# Antibody replacements against a putative pterin-4-alpha-carbinolamine dehydratase

The target, a putative pterin-4-alpha-carbinolamine dehydratase: MAQLLGDAEIEAQASKLSGWTRQGFKLETTRKFKDFVEAIAFVNKLVEPAESAGHHPDIEVSYNKVKITLTTHDAGGLTQKDFDLATEISQIN

The starting antibody Fv: VH: QVQLVQSGAEVKKPGSSVKVSCKASGYNFKYSVISWVRQAPGQGLEYLGYIYVFSGNTNYNEKFKGRVTITADKSTSTAYMELSSLRSEDTAVYYCARIYDDDETPEGIDVWGQGTMVTVSS VL: DVVMTQSPLSLPVTLGQPASISCRSSQSLLFSDGYNYLNWFQQRPGQSPRRLIYKASNRASGVPDRFSGSGSGTDFTLKISRVEAEDVGVYYCMQDFGSIATFGQGTKLEIK

The predicted pose of the binder on its target:
Amino acid sequence: MAQLLGDAEIEAQASKLSGWTRQGFKLETTRKFKDFVEAIAFVNKLVEPAESAGHHPDIEVSYNKVKITLTTHDAGGLTQKDFDLATEISQIN
Amino acid sequence: QVQLVQSGAEVKKPGSSVKVSCKASGYNFKYSVISWVRQAPGQGLEYLGYIYVFSGNTNYNEKFKGRVTITADKSTSTAYMELSSLRSEDTAVYYCARIYDDDETPEGIDVWGQGTMVTVSS
Amino acid sequence: DVVMTQSPLSLPVTLGQPASISCRSSQSLLFSDGYNYLNWFQQRPGQSPRRLIYKASNRASGVPDRFSGSGSGTDFTLKISRVEAEDVGVYYCMQDFGSIATFGQGTKLEIK
């Protein structure tokens, strides 16, 4: 069910989500690691929650940095799925 | 195989409450969206609301606002629907149903529980 | 609330003949993602509803290919190309475009 969140609800949920930035219709975070090995290890930890949720982030790896972007592409904005997965990812080291 | 198994039939008096359980198996309940639908005898289907299990966030049909509460327990993979201030017109079969909202296949309701008959009589 | 209107409400059909059920919504179910948020369910006597069609035209897994869905916006159709004895039951359309889903009244299909 692709129900877009309104601006007030997005602000409320985003304020509780440290380390993520709202960029229009997207939530973004960037994690920095010791080296490329640790960055890739982190990316591999994203597979299970994304597959289980049936919701997949955009992931960009630049050496030791991993940029994660969440949006509900089919809905053209942010839904509860985006915030639920962002919360889960925030708990992964 | 995905399965939703509901609690047994209940007989209640007007003014009381009922709480129906819906135990899920065969998939990861943590990310589930569970909805509740009822059907009065010989009548059509009526939507009550749903819950995002992970966050606990709910959406309720305004017709039942204040009387319906939908909850979930991740540790037992069980969703619950509680309807209070029961009336005779609340007599119905109550179904839980999974909403499947995968990025690849945004399918909506895909699996239904077996139903729970709730009879409200004085 | 989005009002869903089915027709006919009673549909007697000769075995082996086609059947067609109409569903209209009080507002467009076409979302910006290109999908029509309209679904079809079958409820056989004494059973829970079972999914047939999702997003107007996608047949659910395990549903025979004699079932097809079509339509867009506010007008939708479920077709059964050749009715079989096992198709007896009540058919419901449902919108899941809004925050709260709503169902049509149901169409009772019977073999005459």

The site spans the target's N-terminus, a helix and loop from E48 to H56, and helical residues between D74 and E88. Numbering is sequential along each chain, without an antibody scheme. All structures here are predictions, and every outcome is computed from them rather than measured.

## The heavy-chain CDR-H3 and CDR-H2 loops

Problem: Round 1 replaces heavy-chain D with L at position 102, in CDR-H3. How does this compare with the start?

Solution: Predicted affinity is far lower. Heavy-chain D102 rests against target G54, whereas the variant cannot be placed reliably. That modest contact does not explain so large a loss.

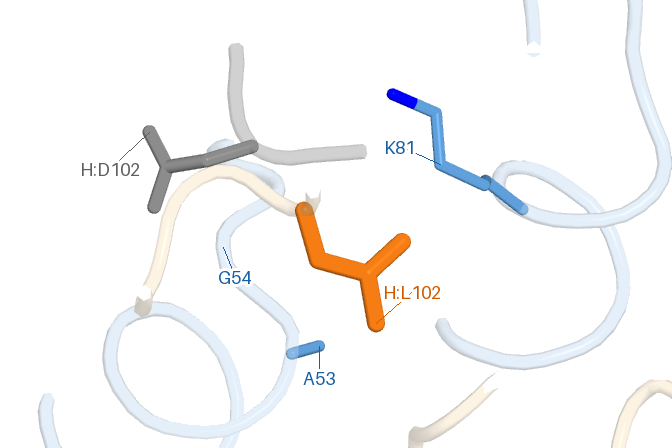
Heavy-chain D to L at position 102, overlaid on the earlier pose, with the old side chain gray, the new one orange and target A53, G54 and K81 blue. Here and below, any dashes link polar atoms that lie close in one sampled model; only those that persist from model to model count as bonds in the text.

Problem: In round 2, what follows from heavy-chain D to N at position 101?

Solution: The replacement is computed to be very unfavorable. Heavy-chain D101 lies against target K81, making a salt bridge and a backbone hydrogen bond, while the variant has no dependable pose. Asparagine is similar in size but neutral, which suggests that the charge matters.

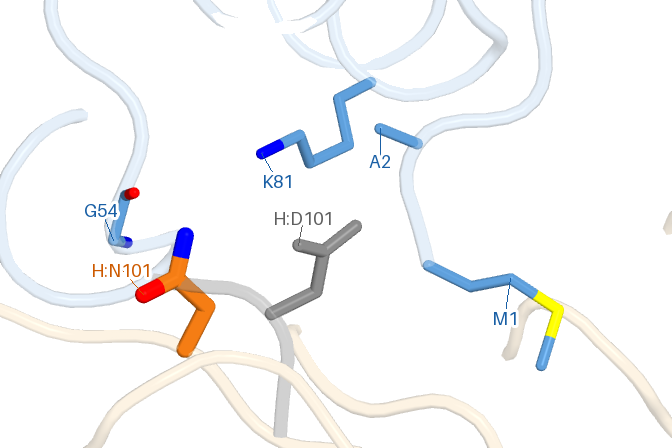
Heavy-chain D to N at position 101, overlaid on the earlier pose near target M1, A2, G54 and K81.

Problem: Round 3 combines heavy-chain N to Y at position 57, in CDR-H2, with heavy-chain E to R at position 104, in CDR-H3. How does the pair fare?

Solution: It ranks higher, and both replacements carry forward. Heavy-chain Y57 leans on target Q80 where asparagine makes a hydrogen bond, and heavy-chain S55 gains a bond to Q80. Heavy-chain E104 has no steady partner, but arginine forms a salt bridge with target E51. Either the ring or the complementary charge could contribute, and this round does not separate them.

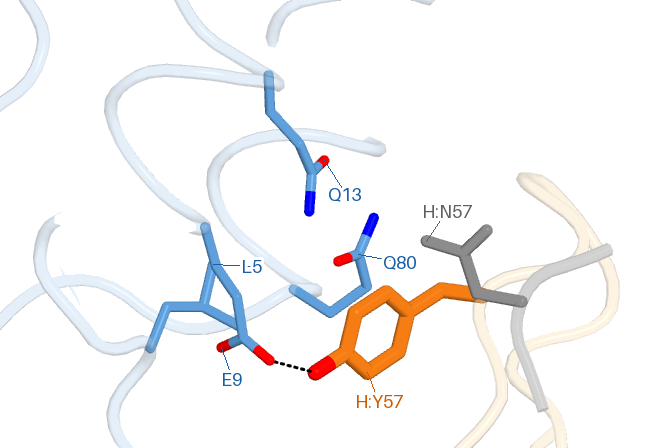
Heavy-chain N to Y at position 57, with target L5, E9, Q13 and Q80.

Problem: Round 4 tries heavy-chain D to G at position 101. What happens?

Solution: The variant ranks lower than the best design so far. Glycine only grazes target G54 and K81, and heavy-chain positions 101 and 103 both lose their salt bridges to K81. Heavy-chain E107 pairs with that lysine instead, which may soften the loss.

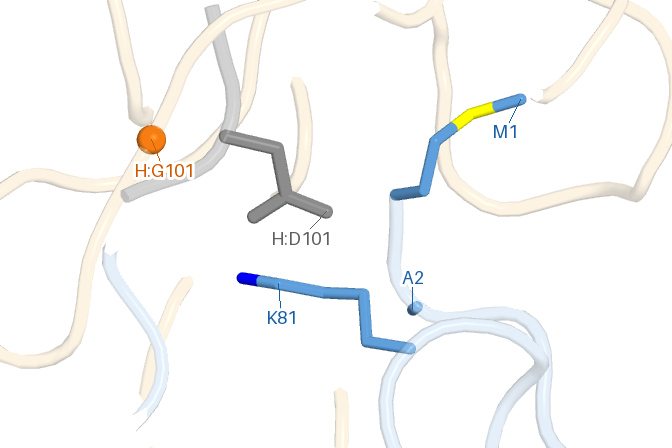
Heavy-chain D to G at position 101, beside target M1, A2 and K81.

Problem: What does heavy-chain D to Y at position 103 do in round 5?

Solution: It is expected to hurt greatly. Heavy-chain D103 bonds backbone to backbone with target G54, hydrogen-bonds to H55 and H56, and pairs with K81. Tyrosine yields no reliable pose, plausibly because a bulky neutral ring cannot reproduce this polar network.

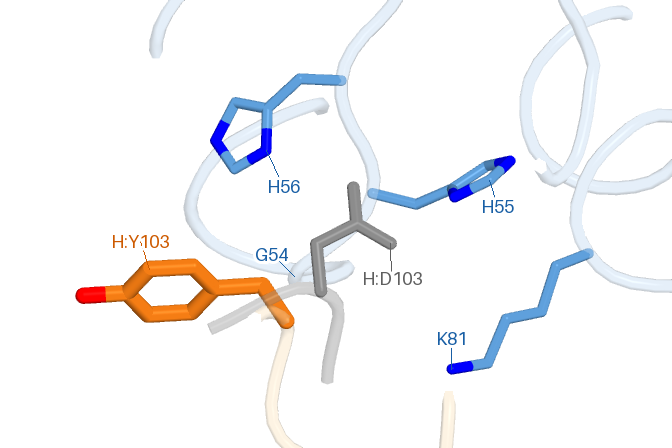
Heavy-chain D to Y at position 103, among target G54, H55, H56 and K81.

## Around the target's Q80 and D84

Problem: Round 6 makes heavy-chain S to T at position 55, in CDR-H2. What is the effect of the added methyl group?

Solution: Predicted affinity is lower. Threonine keeps serine's hydrogen bonds to target Q80 and D84 and adds close contact with D84 and T87. Elsewhere, heavy-chain D103 loses a hydrogen bond to target H56, which may outweigh the local gain.

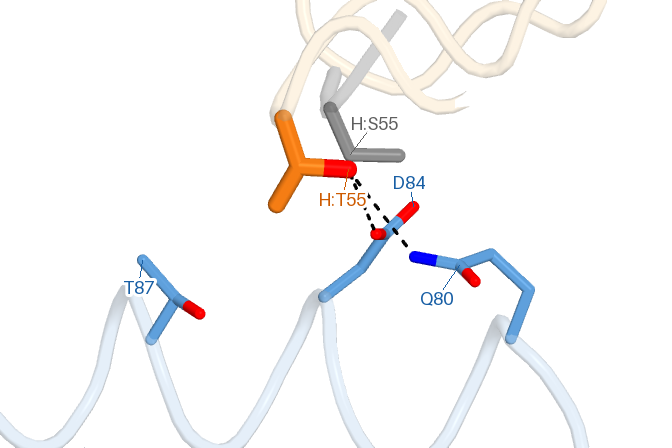
Heavy-chain S to T at position 55, with target Q80, D84 and T87.

Problem: Round 7 pairs heavy-chain S to K at position 55 with heavy-chain I to T at position 99, in CDR-H3. Where does it rank?

Solution: It ranks far lower, with no trustworthy pose. A long lysine may not fit where serine bonds to target Q80 and D84. However, heavy-chain I99 touches target M1 in the starting design, and either replacement could be responsible.

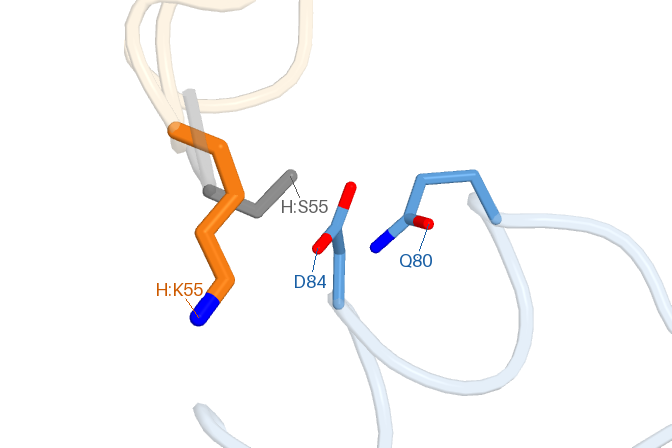
Heavy-chain S to K at position 55, near target Q80 and D84.

Problem: In round 8, how does heavy-chain Y to G at position 52, in CDR-H2, fare?

Solution: It is inferior by the score. The tyrosine lies against target Q80, which glycine scarcely reaches. The pose shifts, bringing heavy-chain V33 and Y50 against Q80, but heavy-chain D103 loses its salt bridge to target K81, and light-chain contacts with target D74 and A75 drop away. The ring seems to help position the whole antibody.

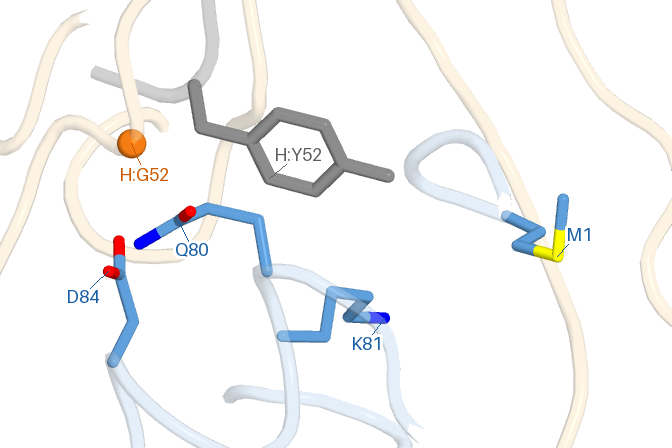
Heavy-chain Y to G at position 52, with target M1, Q80, K81 and D84.

Problem: Round 9 joins heavy-chain S to R at position 55 with light-chain F to W at position 31, in CDR-L1. What results?

Solution: The pair is computed to be strongly unfavorable. Beforehand, heavy-chain S55 bonds to target Q80 and D84, and light-chain F31 rests on target D74 and A75. Afterward, the placement is uncertain. Both new side chains are larger, so crowding at either site is possible.

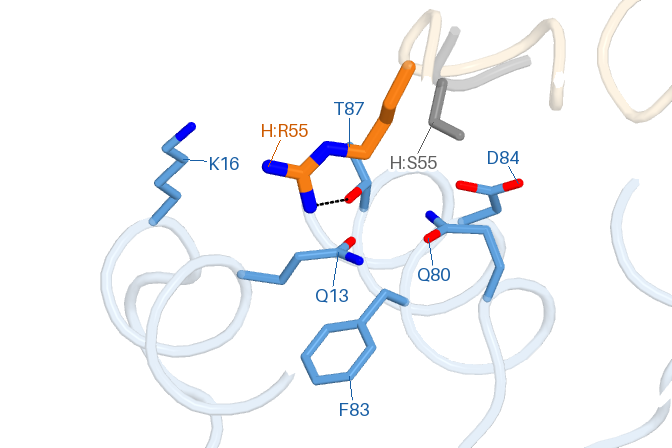
Heavy-chain S to R at position 55, with target residues including Q80, F83, D84 and T87.

## Light-chain CDR-L1 and heavy-chain CDR-H3

Problem: Round 10 introduces light-chain S to D at position 32, in CDR-L1. Is it expected to help or hurt?

Solution: It is expected to hurt. Serine brushes target D74, whereas aspartate keeps no steady contact, perhaps because the acids repel. Light-chain D33 also leaves target D74, and heavy-chain D101 loses its backbone bond to target K81.

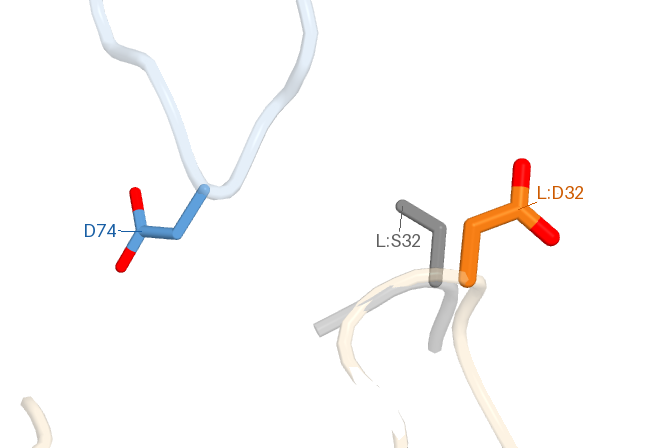
Light-chain S to D at position 32, beside target D74.

Problem: What comes of heavy-chain D to P at position 102 in round 11?

Solution: The design ranks lower. Aspartate sits against target G54, but proline only skims G54 and K81. The pose shifts and heavy-chain D101 loses its salt bridge to target K81. Since leucine also ranks lower here, aspartate may support the loop shape its neighbors need.

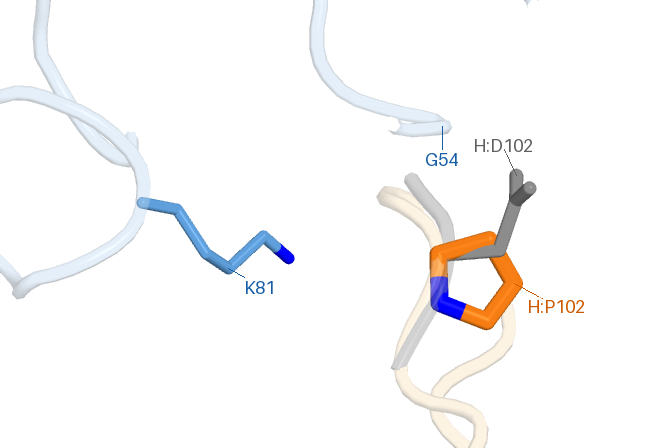
Heavy-chain D to P at position 102, near target G54 and K81.

Problem: Round 12 makes light-chain D to N at position 33, in CDR-L1. How does it compare?

Solution: Predicted affinity is higher, and this becomes the best design so far. Aspartate lies against target D74, while asparagine hydrogen-bonds to that residue's backbone, probably also easing charge repulsion. Light-chain F31 and D96 engage target M1 as heavy-chain Y50 releases it, and heavy-chain R104 adds a bond to the backbone of target E51.

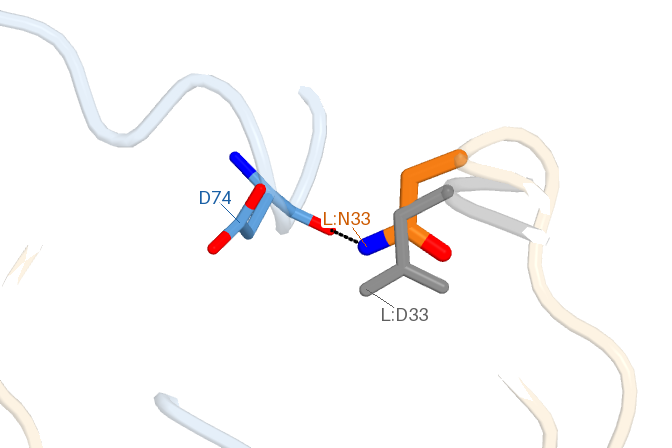
Light-chain D to N at position 33, beside target D74.

Problem: Round 13 tries heavy-chain D to Y at position 103 in this background. What happens?

Solution: It is again far inferior by the score. The aspartate's network with target G54, H55, H56 and K81 gives way to an uncertain pose, so the light-chain replacement does not appear to make tyrosine tolerable.

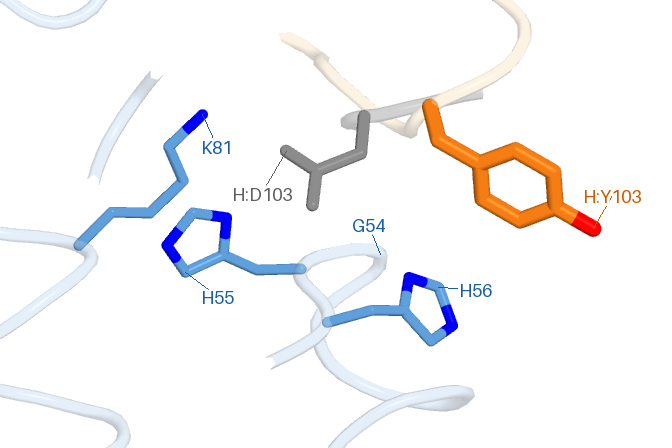
Heavy-chain D to Y at position 103, with target G54, H55, H56 and K81.

Problem: How does heavy-chain D to S at position 103 fare in round 14?

Solution: Predicted affinity is much lower. Serine keeps the backbone bond with target G54 and a hydrogen bond to H55, but loses the H56 bonds and the K81 salt bridge. Contacts around target M1 also rearrange. Bulk alone cannot explain both serine and tyrosine, so aspartate's charge and shape probably matter.

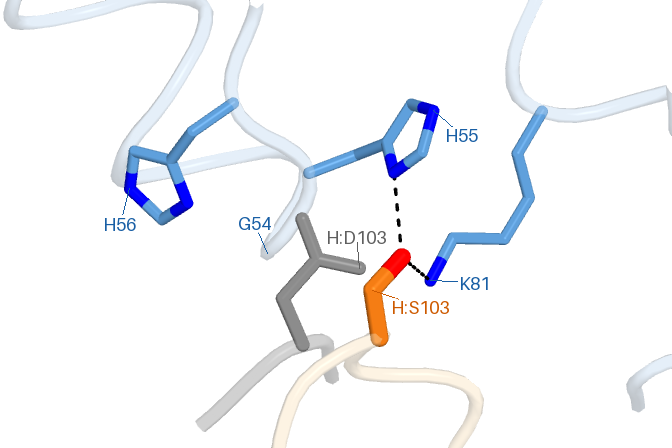
Heavy-chain D to S at position 103, among target G54, H55, H56 and K81.

## The target's E51 to A53 stretch and N-terminus

Problem: Round 15 makes heavy-chain Y to L at position 31, in CDR-H1. What is the effect?

Solution: The replacement is computed to be highly unfavorable. Tyrosine covers target S52 and A53, while the leucine variant finds no convincing pose. A branched side chain may be a poor substitute for a flat ring against these small residues.

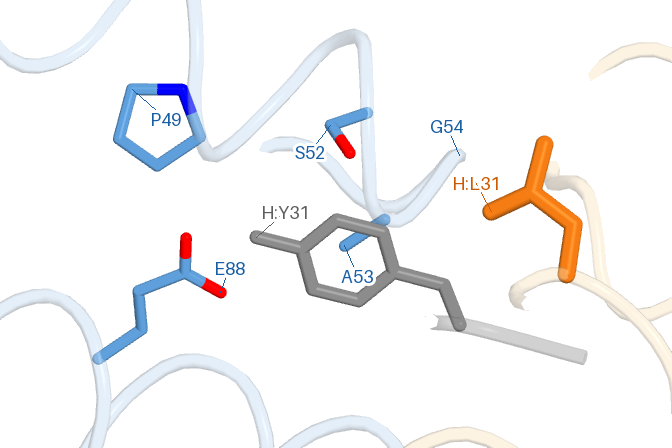
Heavy-chain Y to L at position 31, with target P49, S52, A53, G54 and E88.

Problem: Round 16 combines heavy-chain R to E at position 104 with light-chain Y to R at position 37, in CDR-L1. Where does it rank?

Solution: It ranks about level with the best design so far and is not kept. Heavy-chain position 104 loses its salt bridge and hydrogen bond to target E51. Light-chain Y37 rests on target M1, whereas arginine only brushes M1 and A2. The replacements may each matter little, or their effects may cancel.

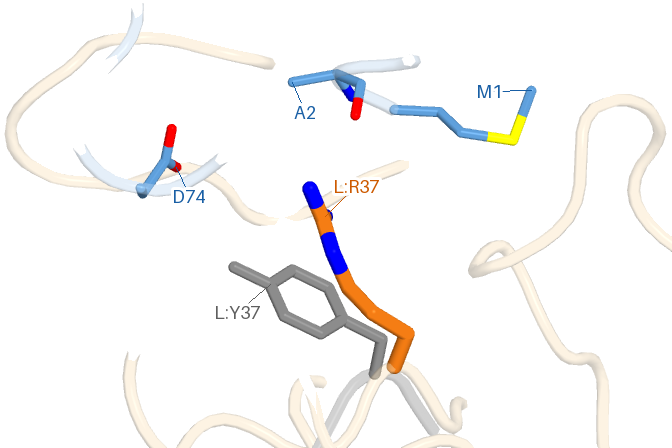
Light-chain Y to R at position 37, near target M1, A2 and D74.

Problem: In round 17, what follows from heavy-chain Y to F at position 31?

Solution: The variant is superior by the score and carries forward. Phenylalanine keeps the contacts with target S52 and A53 and also meets D84 and E88. Heavy-chain N28 gains a hydrogen bond to target S52, while heavy-chain R104 loses its bond to the backbone of target E51. Without the hydroxyl, the ring may settle more snugly between the helices.

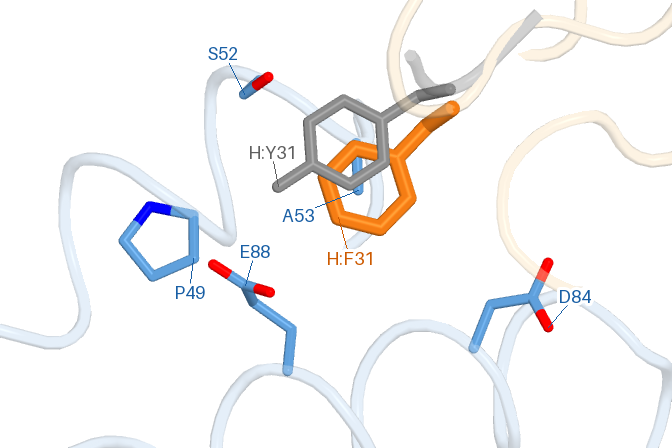
Heavy-chain Y to F at position 31, with target P49, S52, A53, D84 and E88.

Problem: Round 18 tries heavy-chain F to S at position 31. How does it compare?

Solution: It is expected to hurt severely. Phenylalanine spans target S52, A53, D84 and E88, and the serine variant cannot be placed with confidence. Together with the leucine result, this suggests a need for an aromatic ring.

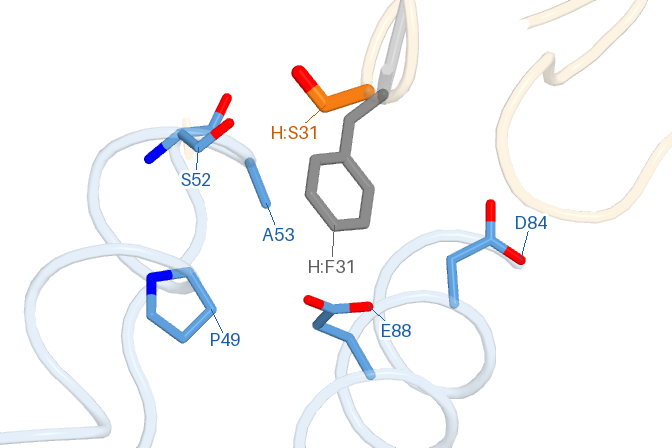
Heavy-chain F to S at position 31, overlaid on the earlier pose near target P49, S52, A53, D84 and E88.

## The whole interface

The best design overall comes from round 17 and ranks far higher than the start. Its heavy-chain replacements are Y to F at position 31, N to Y at position 57 and E to R at position 104, joined by light-chain D to N at position 33.

Its sequence: VH: QVQLVQSGAEVKKPGSSVKVSCKASGYNFKFSVISWVRQAPGQGLEYLGYIYVFSGYTNYNEKFKGRVTITADKSTSTAYMELSSLRSEDTAVYYCARIYDDDRTPEGIDVWGQGTMVTVSS VL: DVVMTQSPLSLPVTLGQPASISCRSSQSLLFSNGYNYLNWFQQRPGQSPRRLIYKASNRASGVPDRFSGSGSGTDFTLKISRVEAEDVGVYYCMQDFGSIATFGQGTKLEIK

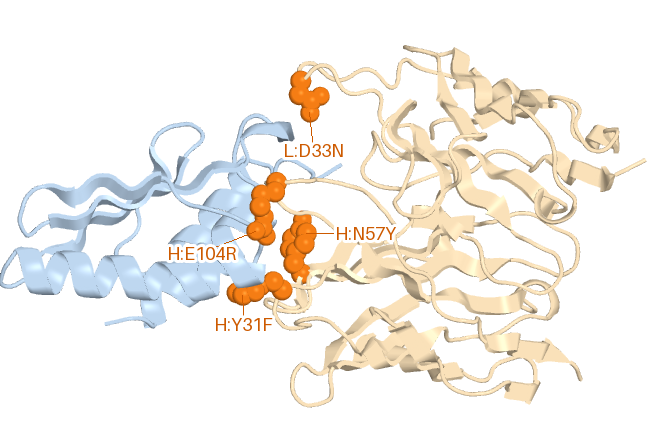
The final complex, with the target pale blue, the antibody pale orange and the side chains that differ from the start as orange spheres.

The predictions favor aspartates at heavy-chain positions 101 to 103. D101 and D103 pair with target K81, D103 also bonds to the target's G54 to H56 loop, and D102 rests on G54. They also favor a ring at heavy-chain position 31, preferably phenylalanine, and tyrosine at heavy-chain position 52 against target Q80. Small, polar heavy-chain S55 suits target Q80 and D84, and neutral light-chain N33 suits the backbone of target D74.

Heavy-chain Y57 and R104 are favored as a pair, with their separate contributions unresolved. Heavy-chain K30 and F54 meet the helix around target E88, and light-chain positions 96 to 99 meet target M1 and Q3, but no round tests them.

The predictions argue against replacing those CDR-H3 aspartates, removing the ring at heavy-chain position 31 or 52, enlarging heavy-chain S55, or placing acids at light-chain positions 32 and 33 beside target D74.